Designing a small binder against CutC

The site on CutC, a PF03932 family protein from Salinivibrio, poses a problem of mixed chemistry. Isoleucine, leucine, valine and alanine offer nonpolar surface, but they lie among threonines, a glutamine and charged side chains. A binder has to cover the greasy parts without stripping water from polar groups and leaving them unpartnered.

The target sequence is: MTVIVEVCIDSIQSLPIAQRAGADRIELCSSLKLGGLTPSAGTLYQAIKQAHVPIYSIIRPREGDFVYTGEEAEVMLKDIATARQAGGHGVVIGALHADGSLHLDLLDAMLKEAGGMGVTFHRAFDHCADPMTALDAILARPTIERVLTSGGATTAAQGKTQLKTWVEYTRHTSLRIMPGAGITVTNAADIIDHTGARDIHLSARTTRPSSAHTKPTVAMGEEDESGYPITDPILVKAVKQAVAHLN

The starting design, a minibinder of 71 residues, is: MSKKYKIEEFGEELLSEEERKKVLELAEKLAKKLSKENKKVHVVVGINAYGPKIYFLLYKDGKVSVFTRKI

Here is the predicted structure of the unmutated complex.
């Protein structure tokens, strides 16, 4: 009945902001500009210490595709173990073969490493060559609680029809379809009403100006460094209010 | 019952007392106008001093329209 609002964050500064604004679950990342990478252990431990809602850590060792080497897979397994040891509530995972099929051996190793933690399968699902076969394989693994997907489109708003199909396909199962990508205050309620999804995922970010009093003359990276992203609590509250049909 | 709108602030510590007062007066004036023009609409005005911008969030029948204005 109640729609769960998951907010992804990429800094510890955002955690209290998102929680107080009404986020029901946090996806903890680093580098959301790259689609989200594994947070540092320090960020993870600090987040767990402060958490009043479930913390799900993304397990994604690098930007780019989801086709991992054996060494990268070992990194991912250690990062899952770190999340479990920190007392994390869940992880957000995904891995594919080069042909776009689920890497089931690696997925099963990751599920084993997760132990009792919750599991979200992330937007690697949107890169699957055969999403229905992938969805059936995910359904065969009941420890996976949800799939984060845009419906295979650039944004969830554009993927609404496909999202509805997957929500209906999974309606009588323990698996939830969670729309993500391009969720805004203005489209969140429509996406929920159209698809019947009971979870929604967004970043709700604004840019915080740099605290430095000097103007940087050299860059550390390729991005604009005059500010950095932070959760905008006004947008989080607005999405919560927009999807609060059942209260 | 008397108010059909509310005002929310984020980052207000970045504004002087005079700047904040001016922004709140503007937000109040526009919120009253919008709520009067849209009687079936709940109006939330969000002041994001980081941006800097004002959000005008109009809620009707579970849908929201958003307008922004630079501060």
């Amino acid at each position: 009945m109640t729609v769960i609002v998951e907010v992804c964050i990429d800094s510890i500064q955002s955690l209290p902001i998102a929680q107080r604004a009404g986020a029901d679950r946090i996806e903890l990342c680093s580098s959301l500009k790259l689609g989200g990478l594994t947070p540092s252990a320090g960020t993870l431990y600090q987040a767990i210490k402060q958490a009043h809602v479930p913390i799900y850590s993304i397990i994604r060792p690098r930007e780019g595709d989801f086709v991992y080497t054996g060494e990268e897979a070992e990194v991912m397994l250690k990062d899952i173990a770190t999340a479990r040891q920190a007392g994390g509530h869940g992880v957000v995972i995904g891995a594919l073969h080069a042909d776009g099929s689920l890497h089931l051996d690696l997925l099963d190793a990751m599920l084993k490493e997760a132990g009792g933690m919750g599991v979200t399968f992330h937007r690697a699902f949107d890169h699957c060559a055969d999403p229905m076969t992938a969805l059936d394989a995910i359904l065969a693994r009941p420890t996976i609680e949800r799939v984060l997907t845009s419906g295979g489109a650039t944004t969830a708003a554009q993927g609404k029809t496909q999202l509805k199909t997957w929500v209906e396909y999974t309606r009588h199962t323990s698996l939830r379809i969670m729309p993500g990508a391009g969720i805004t205050v203005t489209n969140a309620a429509d996406i929920i009403d159209h698809t019947g999804a009971r979870d929604i995922h967004l970043s709700a970010r604004t840019t915080r100006p740099s605290s430095a009093h000097t103007k940087p003359t050299v860059a550390m990276g390729e991005e604009d460094e005059s500010g950095y992203p932070i959760t905008d609590p006004i947008l989080v509250k607005a999405v919560k209010q927009a999807v609060a049909h059942l209260n | 019952m008397s108010k059909k709108y509310k005002i929310e602030e984020f980052g207000e510590e970045l504004l002087s007392e005079e700047e904040r007062k001016k922004v709140l007066e503007l937000a109040e004036k526009l919120a009253k106008k919008l709520s009067k023009e849209n009687k079936k609409v709940h109006v939330v005005v969000g002041i994001n001093a980081y941006g800097p911008k004002i959000y005008f969030l109009l809620y009707k029948d579970g849908k929201v329209s958003v307008f922004t204005r630079k501060i």

All structures and binding effects described here are computed, and none has been measured.

The binder presents a sheet of four strands to the target. Its F10 rests on the target's P233 and I234, its N48 and Y55 hydrogen-bond to the target's D232, and its V64 and V66 meet the target's V185. Every change below is made in the binder, and each mutant is built on and compared with the current lead, which at first is the starting design.

1. G46A is strongly disfavored by the calculation. The binder's G46, in the second strand, only grazes the target's I234, and with alanine there the model cannot place the binder reliably. Alanine usually suits a strand better than glycine does, so a plausible reading is that the new methyl group takes up room needed for the sheet to approach I234.

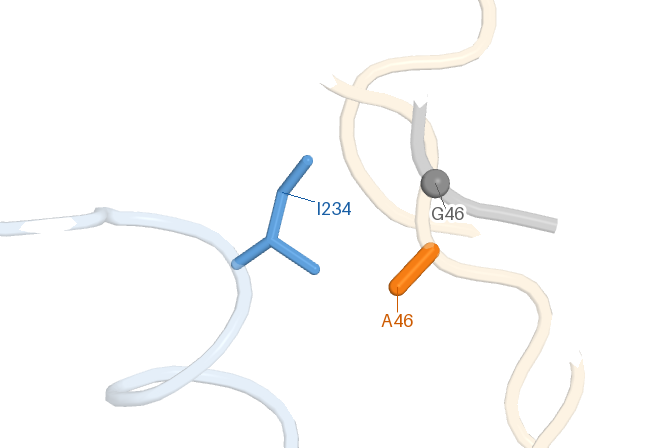
G46A beside the target's I234, with the old residue in gray, the new one in orange and the target in blue. Throughout, dashed lines are the polar contacts of just the one model drawn; the text counts only contacts that most of the models share.

2. With V66A, predicted affinity decreases. Valine in the fourth strand lies against the target's V185 and T186, whereas alanine reaches only V185. The binder settles differently, gaining contacts that include a salt bridge from its K53 to the target's D232. However, its N48 and Y55 lose their hydrogen bonds to D232, and its F10 leaves the target's I234. Valine's branched side chain probably helps hold the sheet in position.

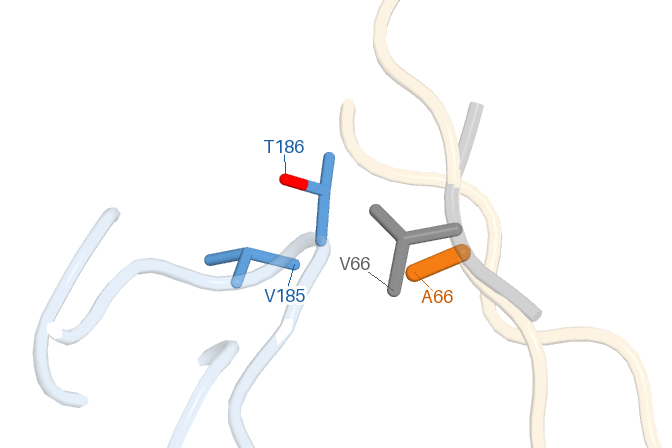
V66A with the target's V185 and T186, the old binder overlaid on the new pose.

3. Y59F makes predicted binding stronger. The tyrosine, in the third strand, only brushes the target's A238 and Q241, while phenylalanine sits against both and reaches A242 as well. The binder's F10 also picks up the target's I230. Alanines offer no side-chain partner for a hydroxyl, so removing it likely lets the ring settle closer to this helix. The mutant becomes the current lead, and F59 is carried forward.

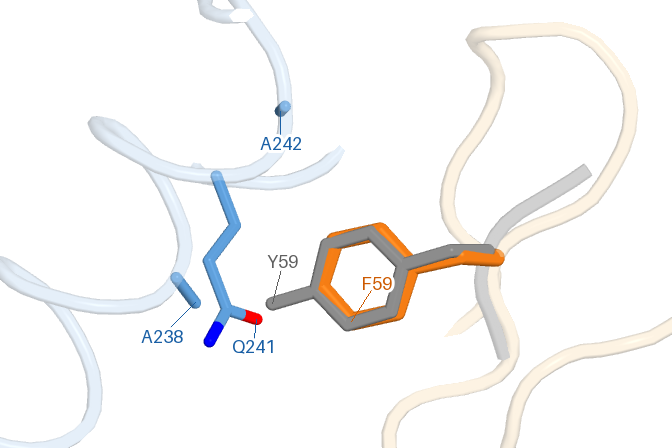
Y59F with the target's A238, Q241 and A242.

4. Predicted affinity decreases sharply with S35E. This position is in the binder's helix, and neither serine nor glutamate makes lasting contact with the target. Elsewhere, the binder's V66 loses the target's T186. A larger, charged side chain might disturb the binder's own fold, but the contacts do not explain so large an effect.

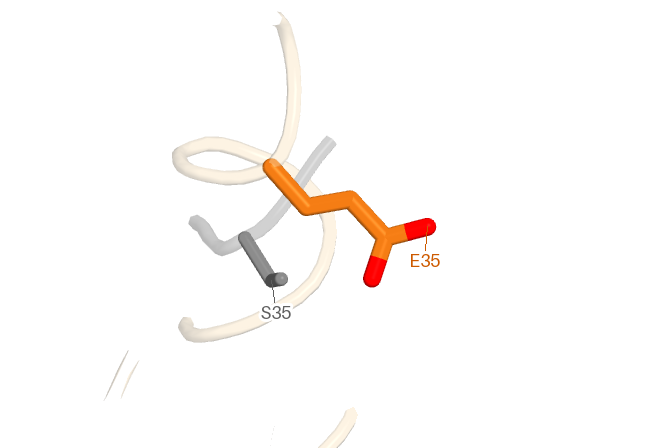
S35E, with the old binder overlaid on the new pose and no target residue near enough to draw.

5. F10Y leaves predicted binding much weaker. In the current lead, this first-strand phenylalanine nestles among the target's I17, I230, P233 and I234. With tyrosine, no dependable arrangement of the complex emerges. Those neighbors are all nonpolar, so the added hydroxyl may be crowded, or buried without a partner.

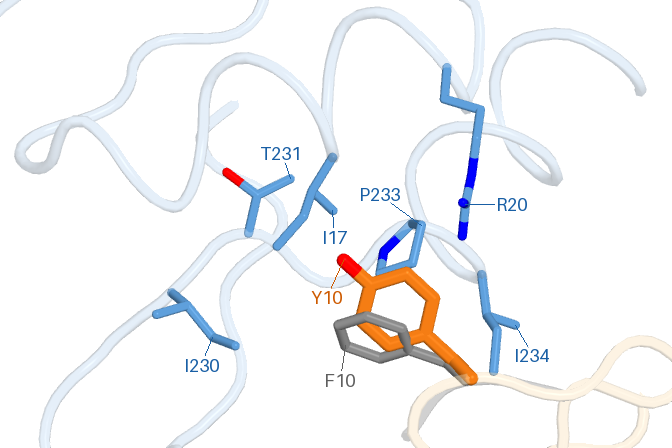
F10Y overlaid on the earlier design's pose, with target residues including I17, R20, I230, P233 and I234.

6. The calculation heavily disfavors Y55I. Tyrosine in the third strand does two jobs, hydrogen-bonding to the target's D232 and lying against I234 and L235. Isoleucine keeps I234 and adds A238, but gives up L235 and cannot form the hydrogen bond. The binder moves, and its F10 trades the target's I17 and I230 for A21 and K237, while its F59 loses A238. A new hydrogen bond from the binder's E8 to the target's Q241 does not make up for this. The position appears to need both the ring's reach and its polar tip.

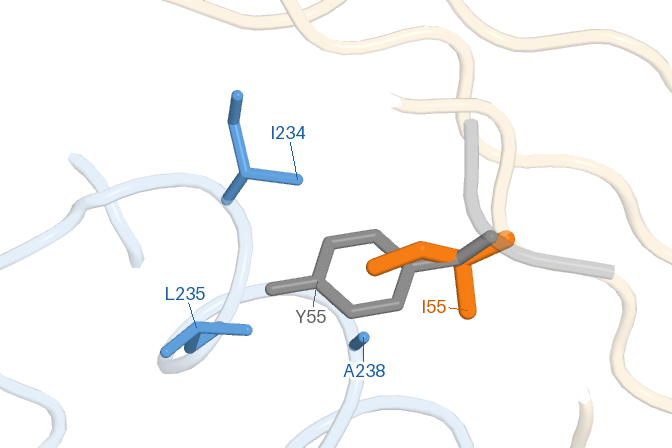
Y55I with the target's I234, L235 and A238, the old binder overlaid on the new pose.

7. For K53S, predicted binding is far weaker. Neither residue keeps a persistent contact with the target from this third-strand position. Even so, the binder's F10 exchanges the target's I17 and I230 for A21, and the target's T186 passes from the binder's V66 to its V64. Lysine may supply a useful positive charge near D232, which it reached in the V66A mutant, but the cause remains uncertain.

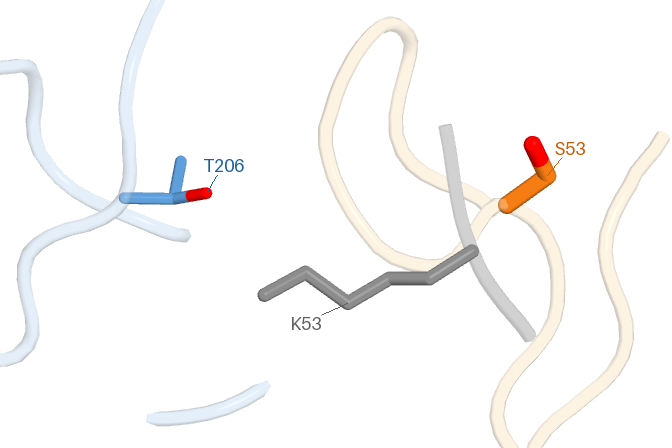
K53S with the target's T206.

8. S65N is disfavored by the calculation. Residue 65 lies between V64 and V66 in the fourth strand, and neither serine nor asparagine engages the target consistently. The losses appear elsewhere, as the binder's F10 lets go of the target's I230 and its Y50 lets go of P209. Asparagine tends to suit strands poorly, which could unsettle the sheet, though the contacts offer no direct explanation.

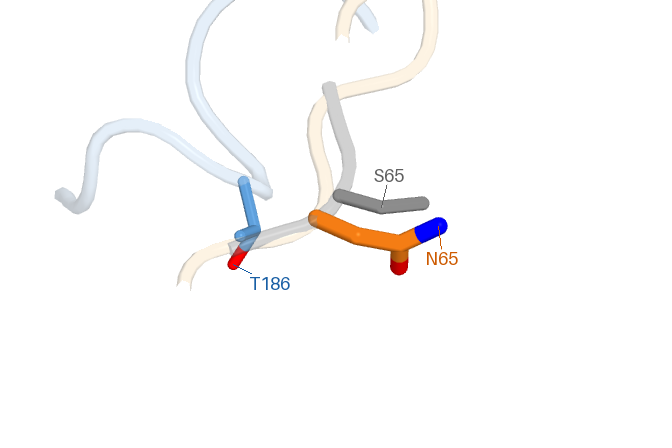
S65N with the target's T186.

9. L57F brings a large decrease in predicted affinity. Leucine in the third strand lightly touches the target's V185, I234 and A238, and the phenylalanine mutant cannot be positioned with confidence. Light contact with nonpolar residues can look like spare room, but the result suggests that a broad, rigid ring does not fit this space.

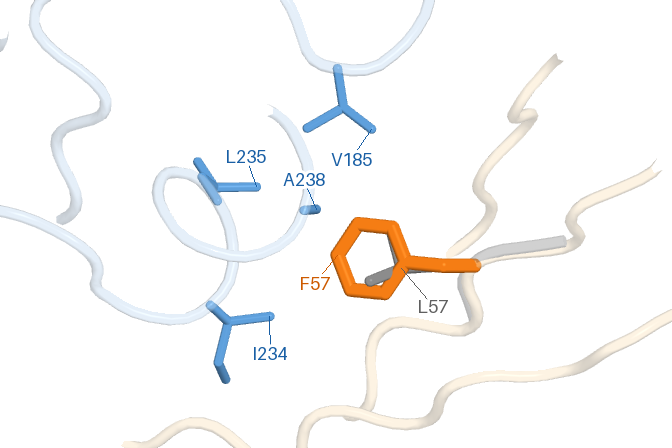
L57F overlaid on the earlier design's pose, with the target's V185, I234, L235 and A238.

10. With F59Q, predicted binding becomes much weaker. Phenylalanine covers the target's A238, Q241 and A242, whereas glutamine only skims H245. The binder repositions, its F10 slipping from the target's I17 and I230 to A21 and its V64 losing V185. Phenylalanine thus outranks both tyrosine and glutamine here, which suggests that this face of the helix prefers a large side chain with no polar end.

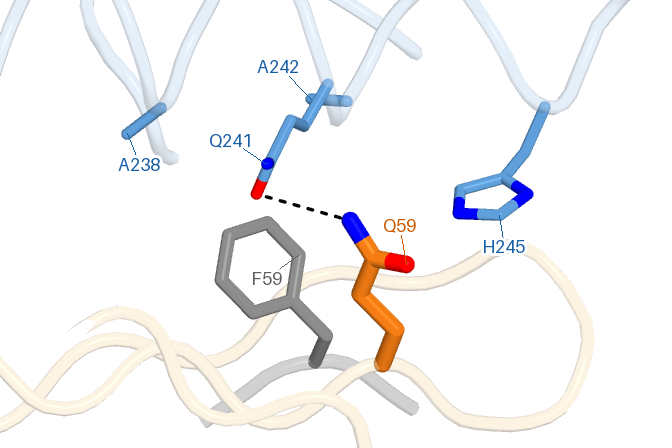
F59Q with the target's A238, Q241, A242 and H245.

11. F10M is strongly disfavored by the calculation. The phenylalanine it replaces is surrounded by the target's I17, I230, P233 and I234, and the model finds no convincing placement for the mutant. Methionine is nonpolar too, but it is slimmer and more flexible. Taken with F10Y, this suggests that the pocket needs the shape of an unsubstituted ring, and that greasiness alone is not enough.

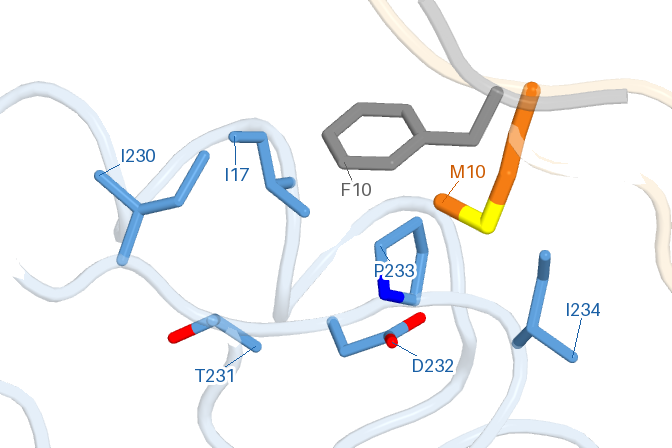
F10M overlaid on the earlier design's pose, with target residues including I17, I230, P233 and I234.

12. Predicted affinity decreases steeply for Y50P. From a binder loop, the tyrosine lies against the target's R208 and P209, and with proline the predicted complex becomes unreliable. Aromatic rings pair well with both arginine and proline. This change removes that surface and also restricts the loop's backbone, and either effect could be responsible.

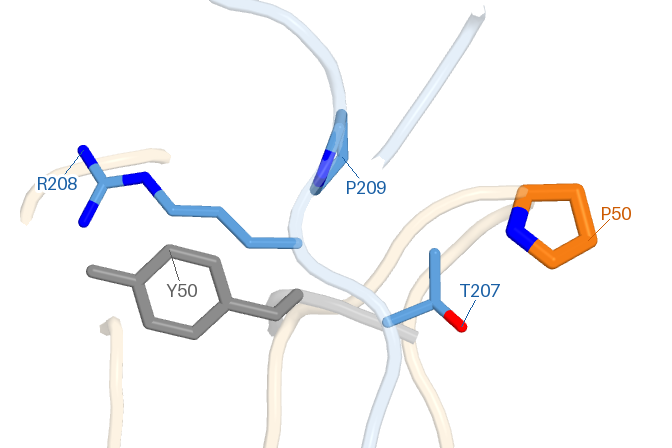
Y50P overlaid on the earlier design's pose, with the target's T207, R208 and P209.

13. H42E increases predicted affinity. Histidine in the second strand has no regular partner on the target, while glutamate forms a hydrogen bond to the target's Q241. A flexible side chain ending in a carboxylate is well suited to accepting a hydrogen bond from a glutamine amide, and that is the likely source of the gain. This mutant becomes the current lead, carrying both E42 and F59.

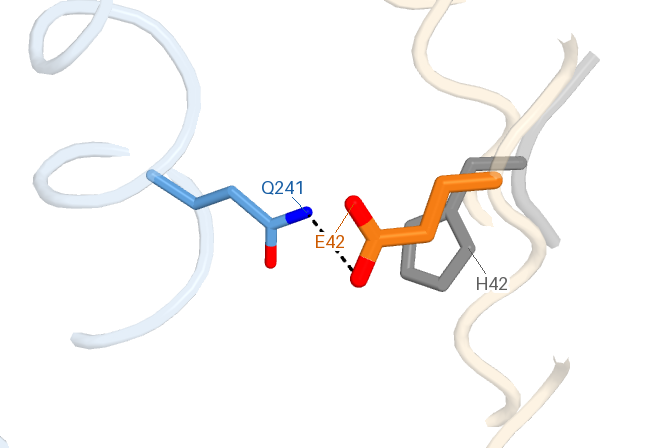
H42E with the target's Q241.

14. P52K leaves predicted binding essentially unchanged. Neither proline nor lysine makes sustained contact with the target from this loop position. The loop seems to tolerate the extra flexibility and charge without profiting from them, so the current lead keeps its proline.

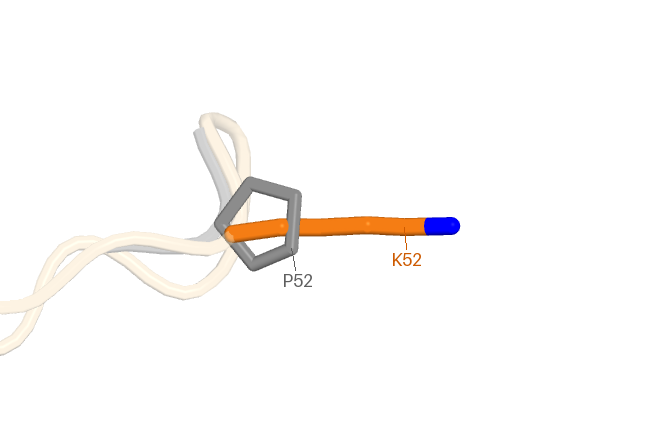
P52K, with no target residue near enough to draw.

15. V66K makes predicted binding far weaker. Where valine sits against the target's V185 and T186, lysine only glances off T186 and L235. The binder's F10 also loses the target's I230, and its N48 loses a hydrogen bond to the target's T206. Since alanine also loses ground here, the position probably needs a compact nonpolar side chain large enough to span V185 and T186.

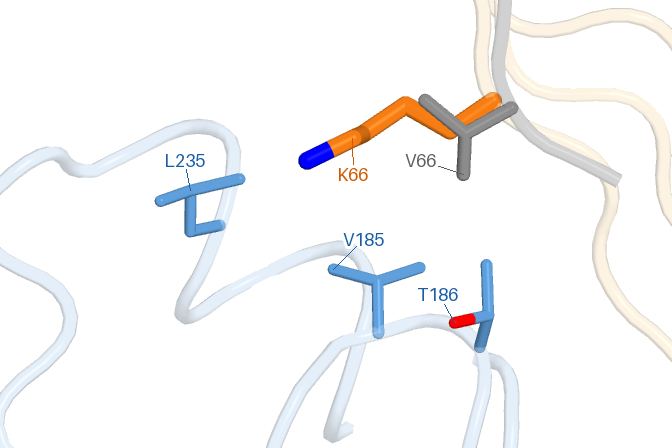
V66K with the target's V185, T186 and L235.

The best design overall is the H42E mutant, which differs from the start by Y59F and H42E. Its predicted binding is much stronger than that of the starting design, and its interface is modelled with confidence.

Its sequence is: MSKKYKIEEFGEELLSEEERKKVLELAEKLAKKLSKENKKVEVVVGINAYGPKIYFLLFKDGKVSVFTRKI

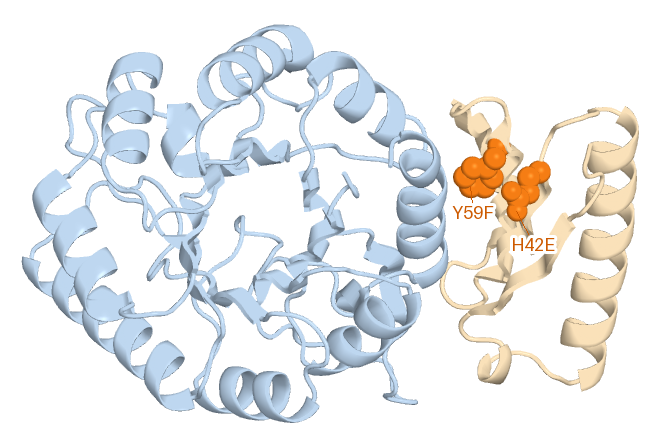
The whole final complex, with the target in pale blue, the binder in pale orange and the side chains that differ from the start as orange spheres.

The predictions favor a binder whose aromatic residues are each matched to their surroundings. Phenylalanine at binder position 10 fills the pocket formed by the target's I17, I230, P233 and I234, and phenylalanine at 59 covers the target's A238, Q241 and A242. Tyrosine at 55 lies on the target's I234 and L235 while hydrogen-bonding to D232, and tyrosine at 50 meets the target's R208, P209 and I230. Valine at 66 spans the target's V185 and T186.

On the polar side, the calculation favors glutamate at binder position 42 as a partner for the target's Q241. The binder's N48 hydrogen-bonds to the target's T206 and D232, and its V64 touches V185 and A242, though neither position was varied.

The predictions argue against added bulk at the binder's G46 and L57, polar ends at 10 and 59, methionine at 10, isoleucine at 55, proline at 50, and alanine or lysine at 66. They also favor keeping the binder's S35, K53 and S65, where the changes tried lower predicted affinity even though none of those residues holds the target directly.